Mutating a nanobody against a peptidase A2 domain-containing protein

The target is a peptidase A2 domain-containing protein from Bacteria candidate phyla.

Target sequence: MQYAKFPFTSIGKTYLGTISRPYALIEIGSKHISYWIPAEAIVDTGADYTLFPRNYADLLNVNLNIECKPDTTLGVGGSETIYLCKNLVKIKIGQWQKIVPVGFLERNDVPLLLGRLGCLEVFRLLFNNQITYFDGEK

Starting nanobody binder, numbered sequentially along the chain: QVQLQESGGGLVQAGGSLRLSCAASGNTFADNNYGWYRQAPGKEREFVAAIFPSGRTYYADSVKGRFTISRDNAKNTVYLQMNSLKPEDTAVYYCASDIGRYWGQGTQVTVSS

Modelled complex:
Amino acid sequence: MQYAKFPFTSIGKTYLGTISRPYALIEIGSKHISYWIPAEAIVDTGADYTLFPRNYADLLNVNLNIECKPDTTLGVGGSETIYLCKNLVKIKIGQWQKIVPVGFLERNDVPLLLGRLGCLEVFRLLFNNQITYFDGEK
Amino acid sequence: QVQLQESGGGLVQAGGSLRLSCAASGNTFADNNYGWYRQAPGKEREFVAAIFPSGRTYYADSVKGRFTISRDNAKNTVYLQMNSLKPEDTAVYYCASDIGRYWGQGTQVTVSS
Repeated sequence: MQYAKFPFTSIGKTYLGTISRPYALIEIGSKHISYWIPAEAIVDTGADYTLFPRNYADLLNVNLNIECKPDTTLGVGGSETIYLCKNLVKIKIGQWQKIVPVGFLERNDVPLLLGRLGCLEVFRLLFNNQITYFDGEK
Repeated sequence: QVQLQESGGGLVQAGGSLRLSCAASGNTFADNNYGWYRQAPGKEREFVAAIFPSGRTYYADSVKGRFTISRDNAKNTVYLQMNSLKPEDTAVYYCASDIGRYWGQGTQVTVSS
């Protein structure tokens, strides 16, 4: 079953050529809101967790201090606090919908990332000719 | 820093149309996506429509086929064309950038039956 597919999004030209990123159009929700919020997320198989900029916690009505567990993560720019949340955030990718464990970062100048845990690793995930395919079992 | 200014709200009869505008100004660090949200009295703010840097659009089910979001990159302005308006569409409409990082002040839309 194919749940969804998304063409890559071109972000510009560099000396090494045109750069395109594997963006997915997803919907996010939580137990605290009654509607879905669309977002574009980068498909990042190098990320352990699906990662949200800080402002998404407010939009999803998630209280980070009460409903999540703080932890420390190391990124390219150094260490930072991450708020790990389970059983709270819902993600829809085409026809696929699940509650996904996620992390909220302290800052907002980062993209939304789809990571492996409870998310990317459950698909037959394929990058082919600048299209990302989210396939399931037959 | 992004500043957002909505305009174009008002009173309209059911079945009518309005076009909302959102002028964006200021520097951006990341790709800007824009959206419209609305809030009726006594209810939580809800998503209406979004447009992403790729040009892709997305709509809440309640407005699909009636509302159209668009943008003019040269003017850094986002539009919401609202057709076939219903009394249920009565709300304050907010423009948002970066999935709710920045918000405008809102513009009132009132649809009379």

All structures and binding outcomes here are computer predictions, not measurements.

1. Problem: Does Asn33Ser, in the binder's CDR1 loop, improve binding? Solution: Yes, predicted binding goes up, and this variant becomes the template, the design on which further mutations are made. Neither side chain keeps a contact with the target, so the effect is probably indirect. Binder Tyr37 now meets target Tyr35, binder Ala50 meets target Pro38, and binder Glu44 trades a hydrogen bond to the backbone of target Ser34 for packing against it. The binder's CDR3 loop gives up a hydrogen bond to target Asn55 and a contact with target Asn108.

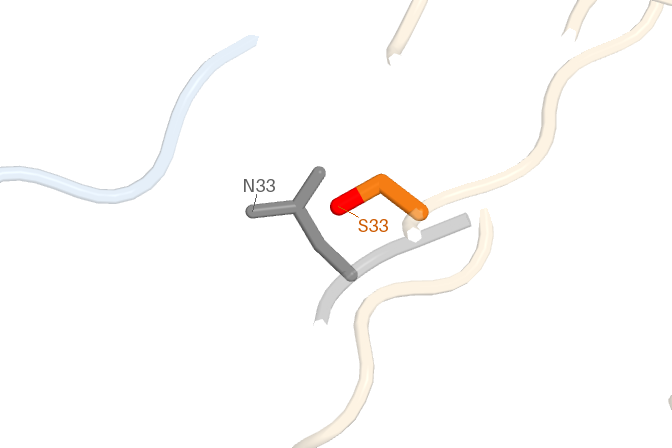
Asn33Ser, with the old side chain in gray and the new in orange; target residues, blue in other close-ups, are too distant to appear. Dashes in these pictures mark polar contacts in a single prediction; the text counts only contacts that most of the models share.

2. Problem: Is Ile99Trp, in CDR3, likely to make the binder stickier? Solution: No, it is predicted to be far less sticky, and the template keeps Ile99. Both side chains lie against target Ile37 and Pro38, so the larger ring finds no new partner, while binder Arg101 loses its contact with target Leu59. The bulk may disturb the loop in this template, though the contacts hardly explain so large a drop.

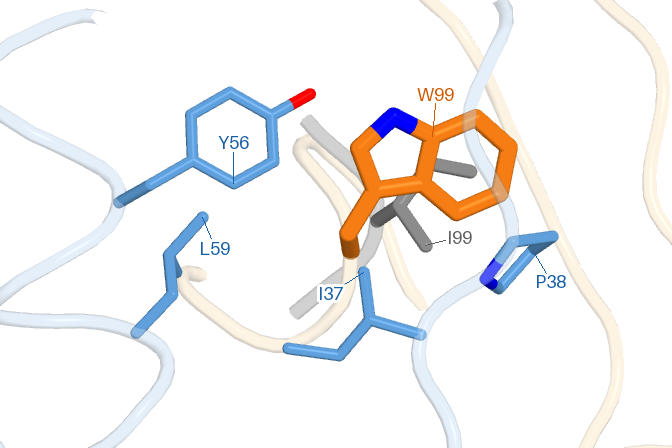
Ile99Trp beside target Ile37, Pro38, Tyr56 and Leu59.

3. Problem: Would you expect the binder mutations Phe52Arg and Ser54Arg in CDR2, with Gly100Ile and Arg101Val in CDR3, to destabilise the complex? Solution: Yes, severe destabilisation is predicted, and the template stands. In the template, Phe52 rests on target Leu25, Pro38, Ala39 and Glu40, and binder Ser54 hydrogen-bonds to that glutamate. Binder Arg101 leans on target Leu59, which binder Gly100 only grazes. The variant cannot be placed reliably. A charge in the largely nonpolar site of Phe52 could be costly, but no single mutation can be blamed.

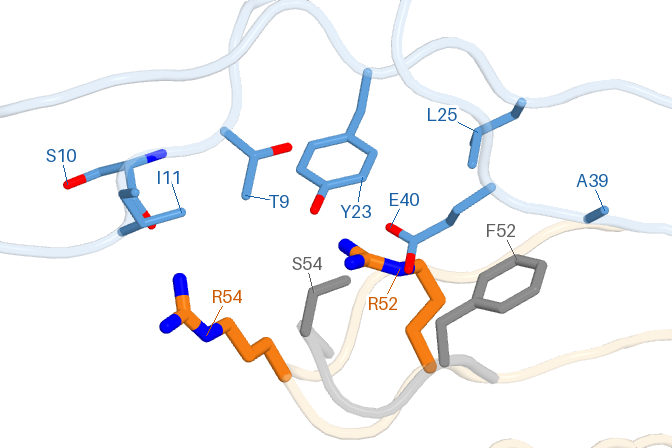
Phe52Arg and Ser54Arg laid onto the template's pose, with target Thr9, Tyr23, Leu25, Ala39 and Glu40.

4. Problem: How would you characterise the effect of Gly100Leu in the binder's CDR3? Solution: Strongly unfavourable: predicted binding suffers, and Gly100 stays. The glycine only brushes target Leu59, and with leucine the binder's position becomes uncertain. Glycine allows backbone shapes that other residues resist, so the loop may need that freedom, or may lack room for a side chain.

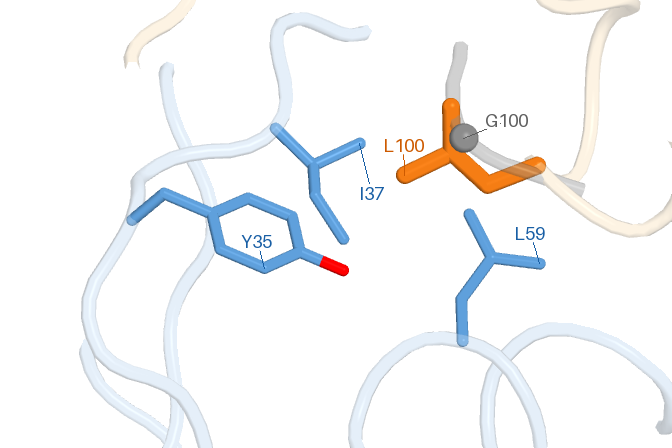
Gly100Leu with target Tyr35, Ile37 and Leu59.

5. Problem: Do Pro53Leu, Ser54Lys and Tyr58Phe in CDR2, plus Ile99Tyr in CDR3, make the nanobody bind better? Solution: Yes, computed binding rises, and all four enter the template. Binder positions 53 and 54 let go of target Glu40, losing a faint contact and a hydrogen bond respectively. Without its hydroxyl, binder residue 58 cannot hydrogen-bond to target Glu27, but its packing spreads from target Leu25 and Glu27 to include Ile26 and Pro38. Binder Tyr99 keeps target Ile37 and exchanges Pro38 for Leu59, while binder Phe47 gains target Glu27. Broader packing may outweigh the lost hydrogen bonds, although the credit cannot be divided among the mutations.

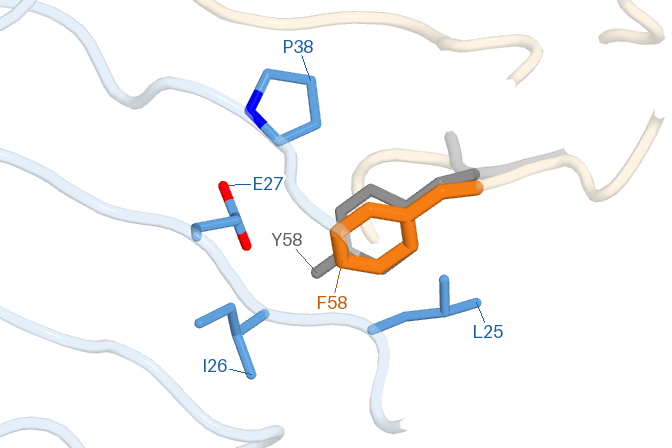
Tyr58Phe with target Leu25, Ile26, Glu27 and Pro38.

6. Problem: Is Phe52Tyr, in CDR2, likely to tighten the binder's hold? Solution: No, the modelled hold is far weaker, so Phe52 remains. Its ring sits against target Leu25, Pro38, Ala39 and Glu40, whereas the tyrosine variant has no dependable placement. The only addition is a hydroxyl, which suggests that this site has no space or no hydrogen-bond partner for one.

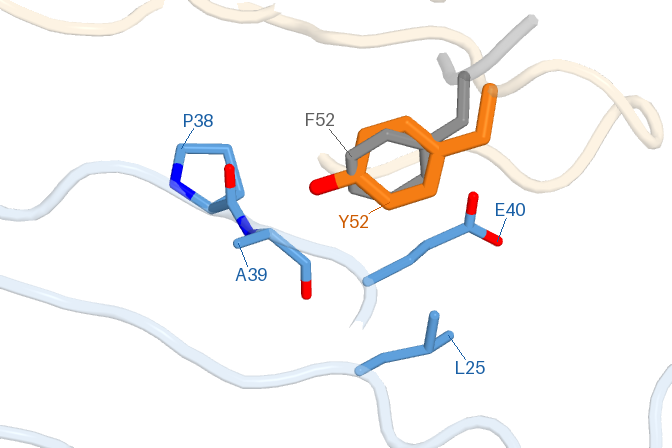
Phe52Tyr among target Leu25, Pro38, Ala39 and Glu40.

7. Problem: Would you expect Arg56Thr, in the binder's CDR2, to destabilise the complex? Solution: Yes, the complex is predicted to be much less stable, and the template keeps Arg56. The arginine lies along target Leu25 and hydrogen-bonds to target Thr9 and the backbone of target Pro7. Threonine retains only the Leu25 contact, probably because it is too short to reach the polar partners.

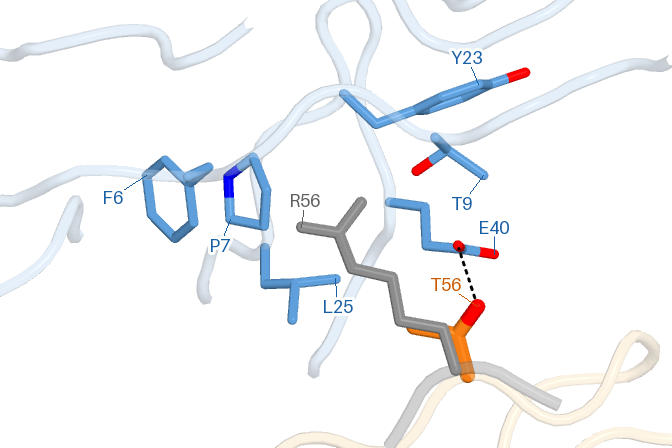
Arg56Thr with target Pro7, Thr9, Tyr23, Leu25 and Glu40.

8. Problem: What is the effect of Phe58His in the binder's CDR2? Solution: Unfavourable: predicted binding falls, and Phe58 is retained. Histidine touches and hydrogen-bonds to target Glu27 but loses target Leu25, Ile26 and Pro38. Binder Arg56 gains packing with target Thr9 and a salt bridge to target Glu40. These gains apparently do not repay the nonpolar contact lost with the smaller, more polar ring.

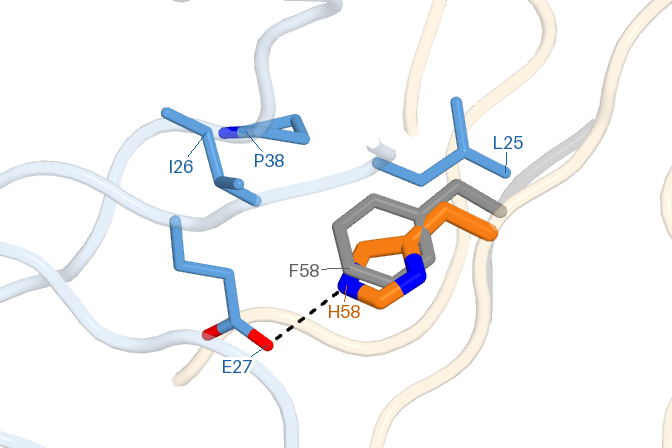
Phe58His beside target Leu25, Ile26, Glu27 and Pro38.

9. Problem: Do Phe52Tyr and Phe58Met in CDR2, with Tyr99Leu and Gly100Leu in CDR3, help the nanobody bind? Solution: No, it is predicted to bind far worse, and none is carried forward. The mutations alter both binder rings that cover target Leu25 and Pro38, and remove the one on target Ile37 and Leu59. No trustworthy arrangement of the complex emerges. Phe52Tyr and Gly100Leu are each damaging alone in steps 6 and 4 and may suffice to explain this, leaving the other two unjudged.

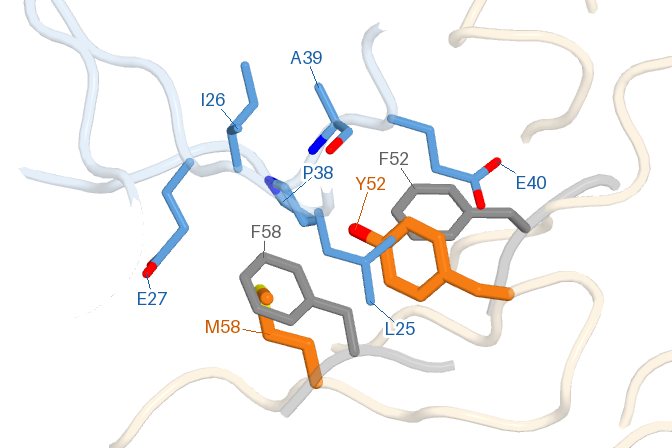
Phe52Tyr and Phe58Met with target Leu25, Ile26, Glu27, Pro38, Ala39 and Glu40.

10. Problem: Is Tyr99Trp, in CDR3, likely to make the binder stickier? Solution: Yes, it is predicted to be stickier, and Trp99 joins the template. The ring keeps target Ile37 and moves from target Leu59 to Pro38. Binder Tyr37 gains a hydrogen bond to the backbone of target Trp36, and binder Arg56 settles against target Thr9 and Glu40 while releasing the backbone of target Pro7. Tryptophan has the same partners in step 2, where it fares badly. Its value therefore seems to depend on the residue it replaces or on the CDR2 mutations adopted since.

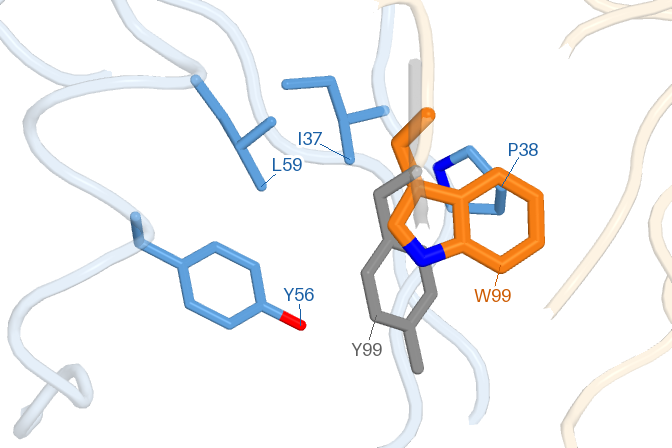
Tyr99Trp with target Ile37, Pro38, Tyr56 and Leu59.

11. Problem: Would Arg101Glu, in the binder's CDR3, destabilise the complex? Solution: Yes, computed stability drops sharply, so Arg101 stays. The arginine only skims target Asp58 and Leu59, and the variant cannot be positioned with confidence. Reversing the charge may bring repulsion from that aspartate, although such faint contact leaves the explanation tentative.

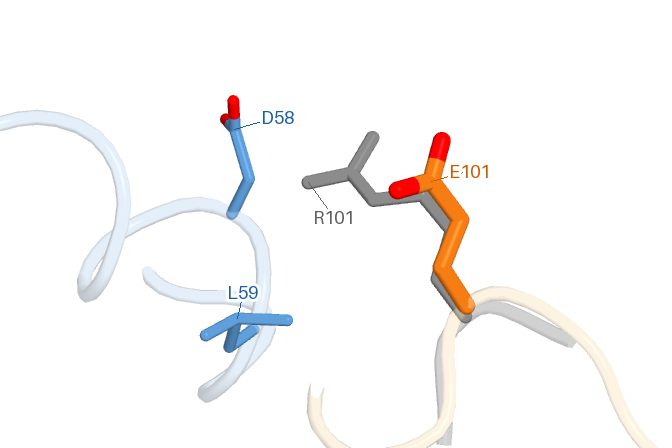
Arg101Glu laid onto the template's pose, near target Asp58 and Leu59.

12. Problem: How would you characterise Gly100Leu now that its CDR3 neighbour is Trp99? Solution: Very unfavourable: predicted binding suffers greatly, and the template is unchanged. Binder Gly100 has just a glancing contact with target Tyr35. Leucine lies against target Asn55, Tyr56 and Leu59, and its backbone hydrogen-bonds to that asparagine, but the binder now sits differently on the target. These local gains seem to come at the expense of a better overall fit.

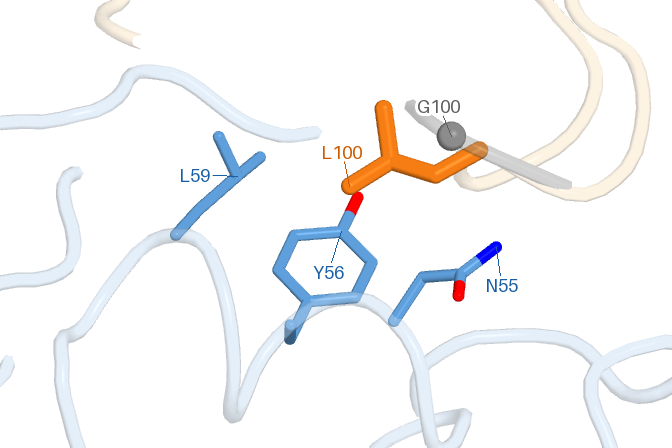
Gly100Leu with target Asn55, Tyr56 and Leu59, the old binder laid onto the new pose.

13. Problem: Does Trp99Asn, in CDR3, make the nanobody bind better? Solution: No, predicted binding stays about the same, and the template keeps Trp99. Asparagine holds on to target Ile37, loses target Pro38 and adds a hydrogen bond to target Tyr56. Binder Tyr37 loses its bond to target Trp36, and binder Arg56 loses its packing with target Thr9 and its salt bridge to target Glu40. The new hydrogen bond may offset these losses, so a large ring appears optional here.

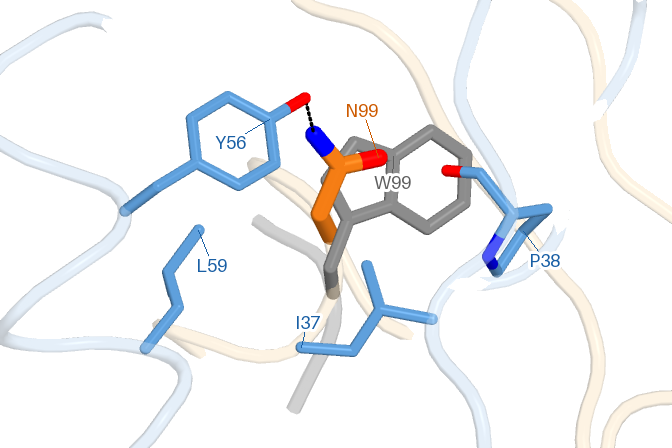
Trp99Asn beside target Ile37, Pro38, Tyr56 and Leu59.

14. Problem: Is Lys54Asn, in CDR2, likely to strengthen the binder's grip? Solution: No, the expected grip is far weaker, and Lys54 remains. The lysine has no lasting target contact and the variant has no reliable placement, so contacts do not explain the result. A change in loop shape, or a loss of longer-range attraction to target Glu40, is possible.

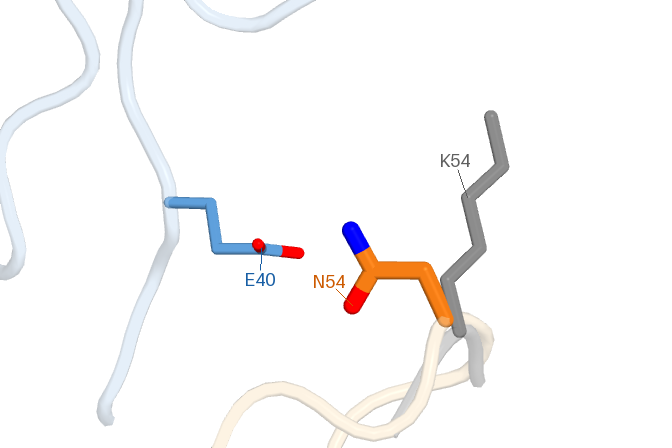
Lys54Asn laid onto the template's pose, with target Glu40.

15. Problem: Would you expect Arg56Lys, in the binder's CDR2, to destabilise the complex? Solution: Yes, a large loss of stability is predicted, and Arg56 is kept. The arginine lies against target Thr9, Tyr23, Leu25 and Glu40, with a hydrogen bond to the threonine and a salt bridge to the glutamate. Lysine preserves the charge, yet how this variant would sit is unresolved. Together with step 7, this suggests that the site needs arginine's reach and its flat guanidinium group, which donates hydrogen bonds in several directions.

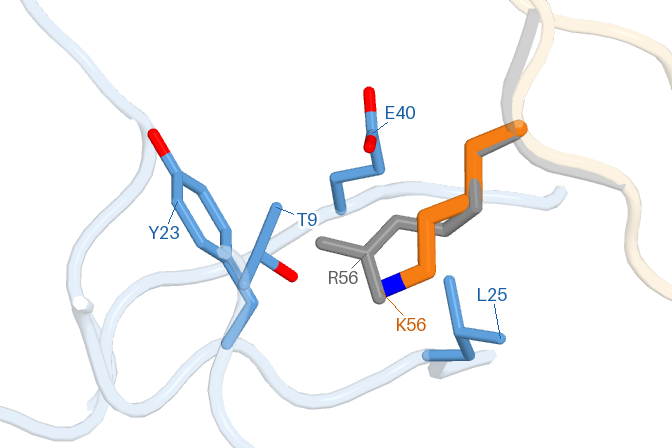
Arg56Lys laid onto the template's pose, with target Thr9, Tyr23, Leu25 and Glu40.

16. Problem: What effect does Phe58Lys have in the binder's CDR2? Solution: A strongly unfavourable one: modelled binding falls steeply, and Phe58 stays. Lysine still runs along target Leu25, Ile26 and Glu27, adding a hydrogen bond to the leucine's backbone and a salt bridge to the glutamate, but it loses target Pro38. As with histidine, polar bonds seem a poor substitute for the phenyl ring, perhaps because polar groups must shed water to form them.

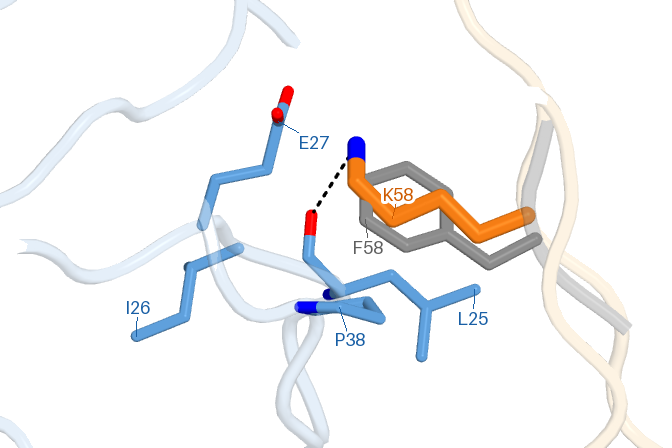
Phe58Lys with target Leu25, Ile26, Glu27 and Pro38.

17. Problem: Does Phe52His, in the binder's CDR2, improve binding? Solution: No, predicted binding is far worse, and the template keeps Phe52. The phenyl ring covers target Leu25, Pro38, Ala39 and Glu40, while the histidine variant yields no convincing complex. Since tyrosine also fares badly, an aromatic ring alone seems insufficient, and the site probably prefers a wholly nonpolar one.

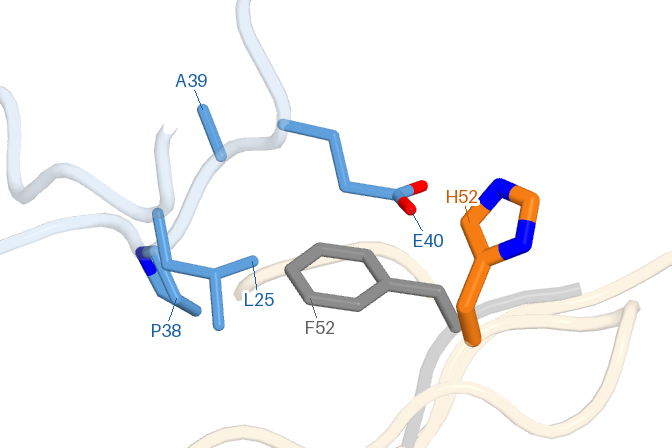
Phe52His laid onto the template's pose, with target Leu25, Pro38, Ala39 and Glu40.

The best design is the template from step 10, which differs from the start by Asn33Ser, Pro53Leu, Ser54Lys, Tyr58Phe and Ile99Trp. It is predicted to bind far better than the starting nanobody, and its interface is modelled with confidence.

Final sequence: QVQLQESGGGLVQAGGSLRLSCAASGNTFADNSYGWYRQAPGKEREFVAAIFLKGRTFYADSVKGRFTISRDNAKNTVYLQMNSLKPEDTAVYYCASDWGRYWGQGTQVTVSS

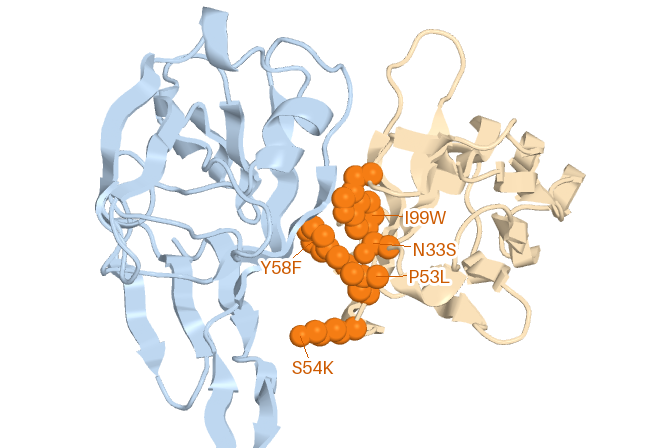
The whole final complex, with the target in pale blue, the binder in pale orange and the side chains that differ from the start as orange spheres.

The predictions favour a binder that covers the target strands around Leu25 and Pro38 with nonpolar rings. CDR2 supplies these as Phe52 and Phe58, while its Arg56 reaches target Thr9 and Glu40. Binder Phe47 and Ala50 add packing at target Pro38, and the binder's framework residues Tyr37 and Trp103 meet target Tyr35, though none of these four is tested by mutation. Binder position 99, against target Ile37, is more flexible in its needs: tryptophan and asparagine perform similarly in the final template.

The predictions also favour keeping binder Ser33, Lys54, Gly100 and Arg101, despite their having little or no direct contact. In the binder, they argue against more polar rings at 52, threonine or even lysine at 56, trading ring packing for polar bonds at 58, bulk at 100 and a negative charge at 101.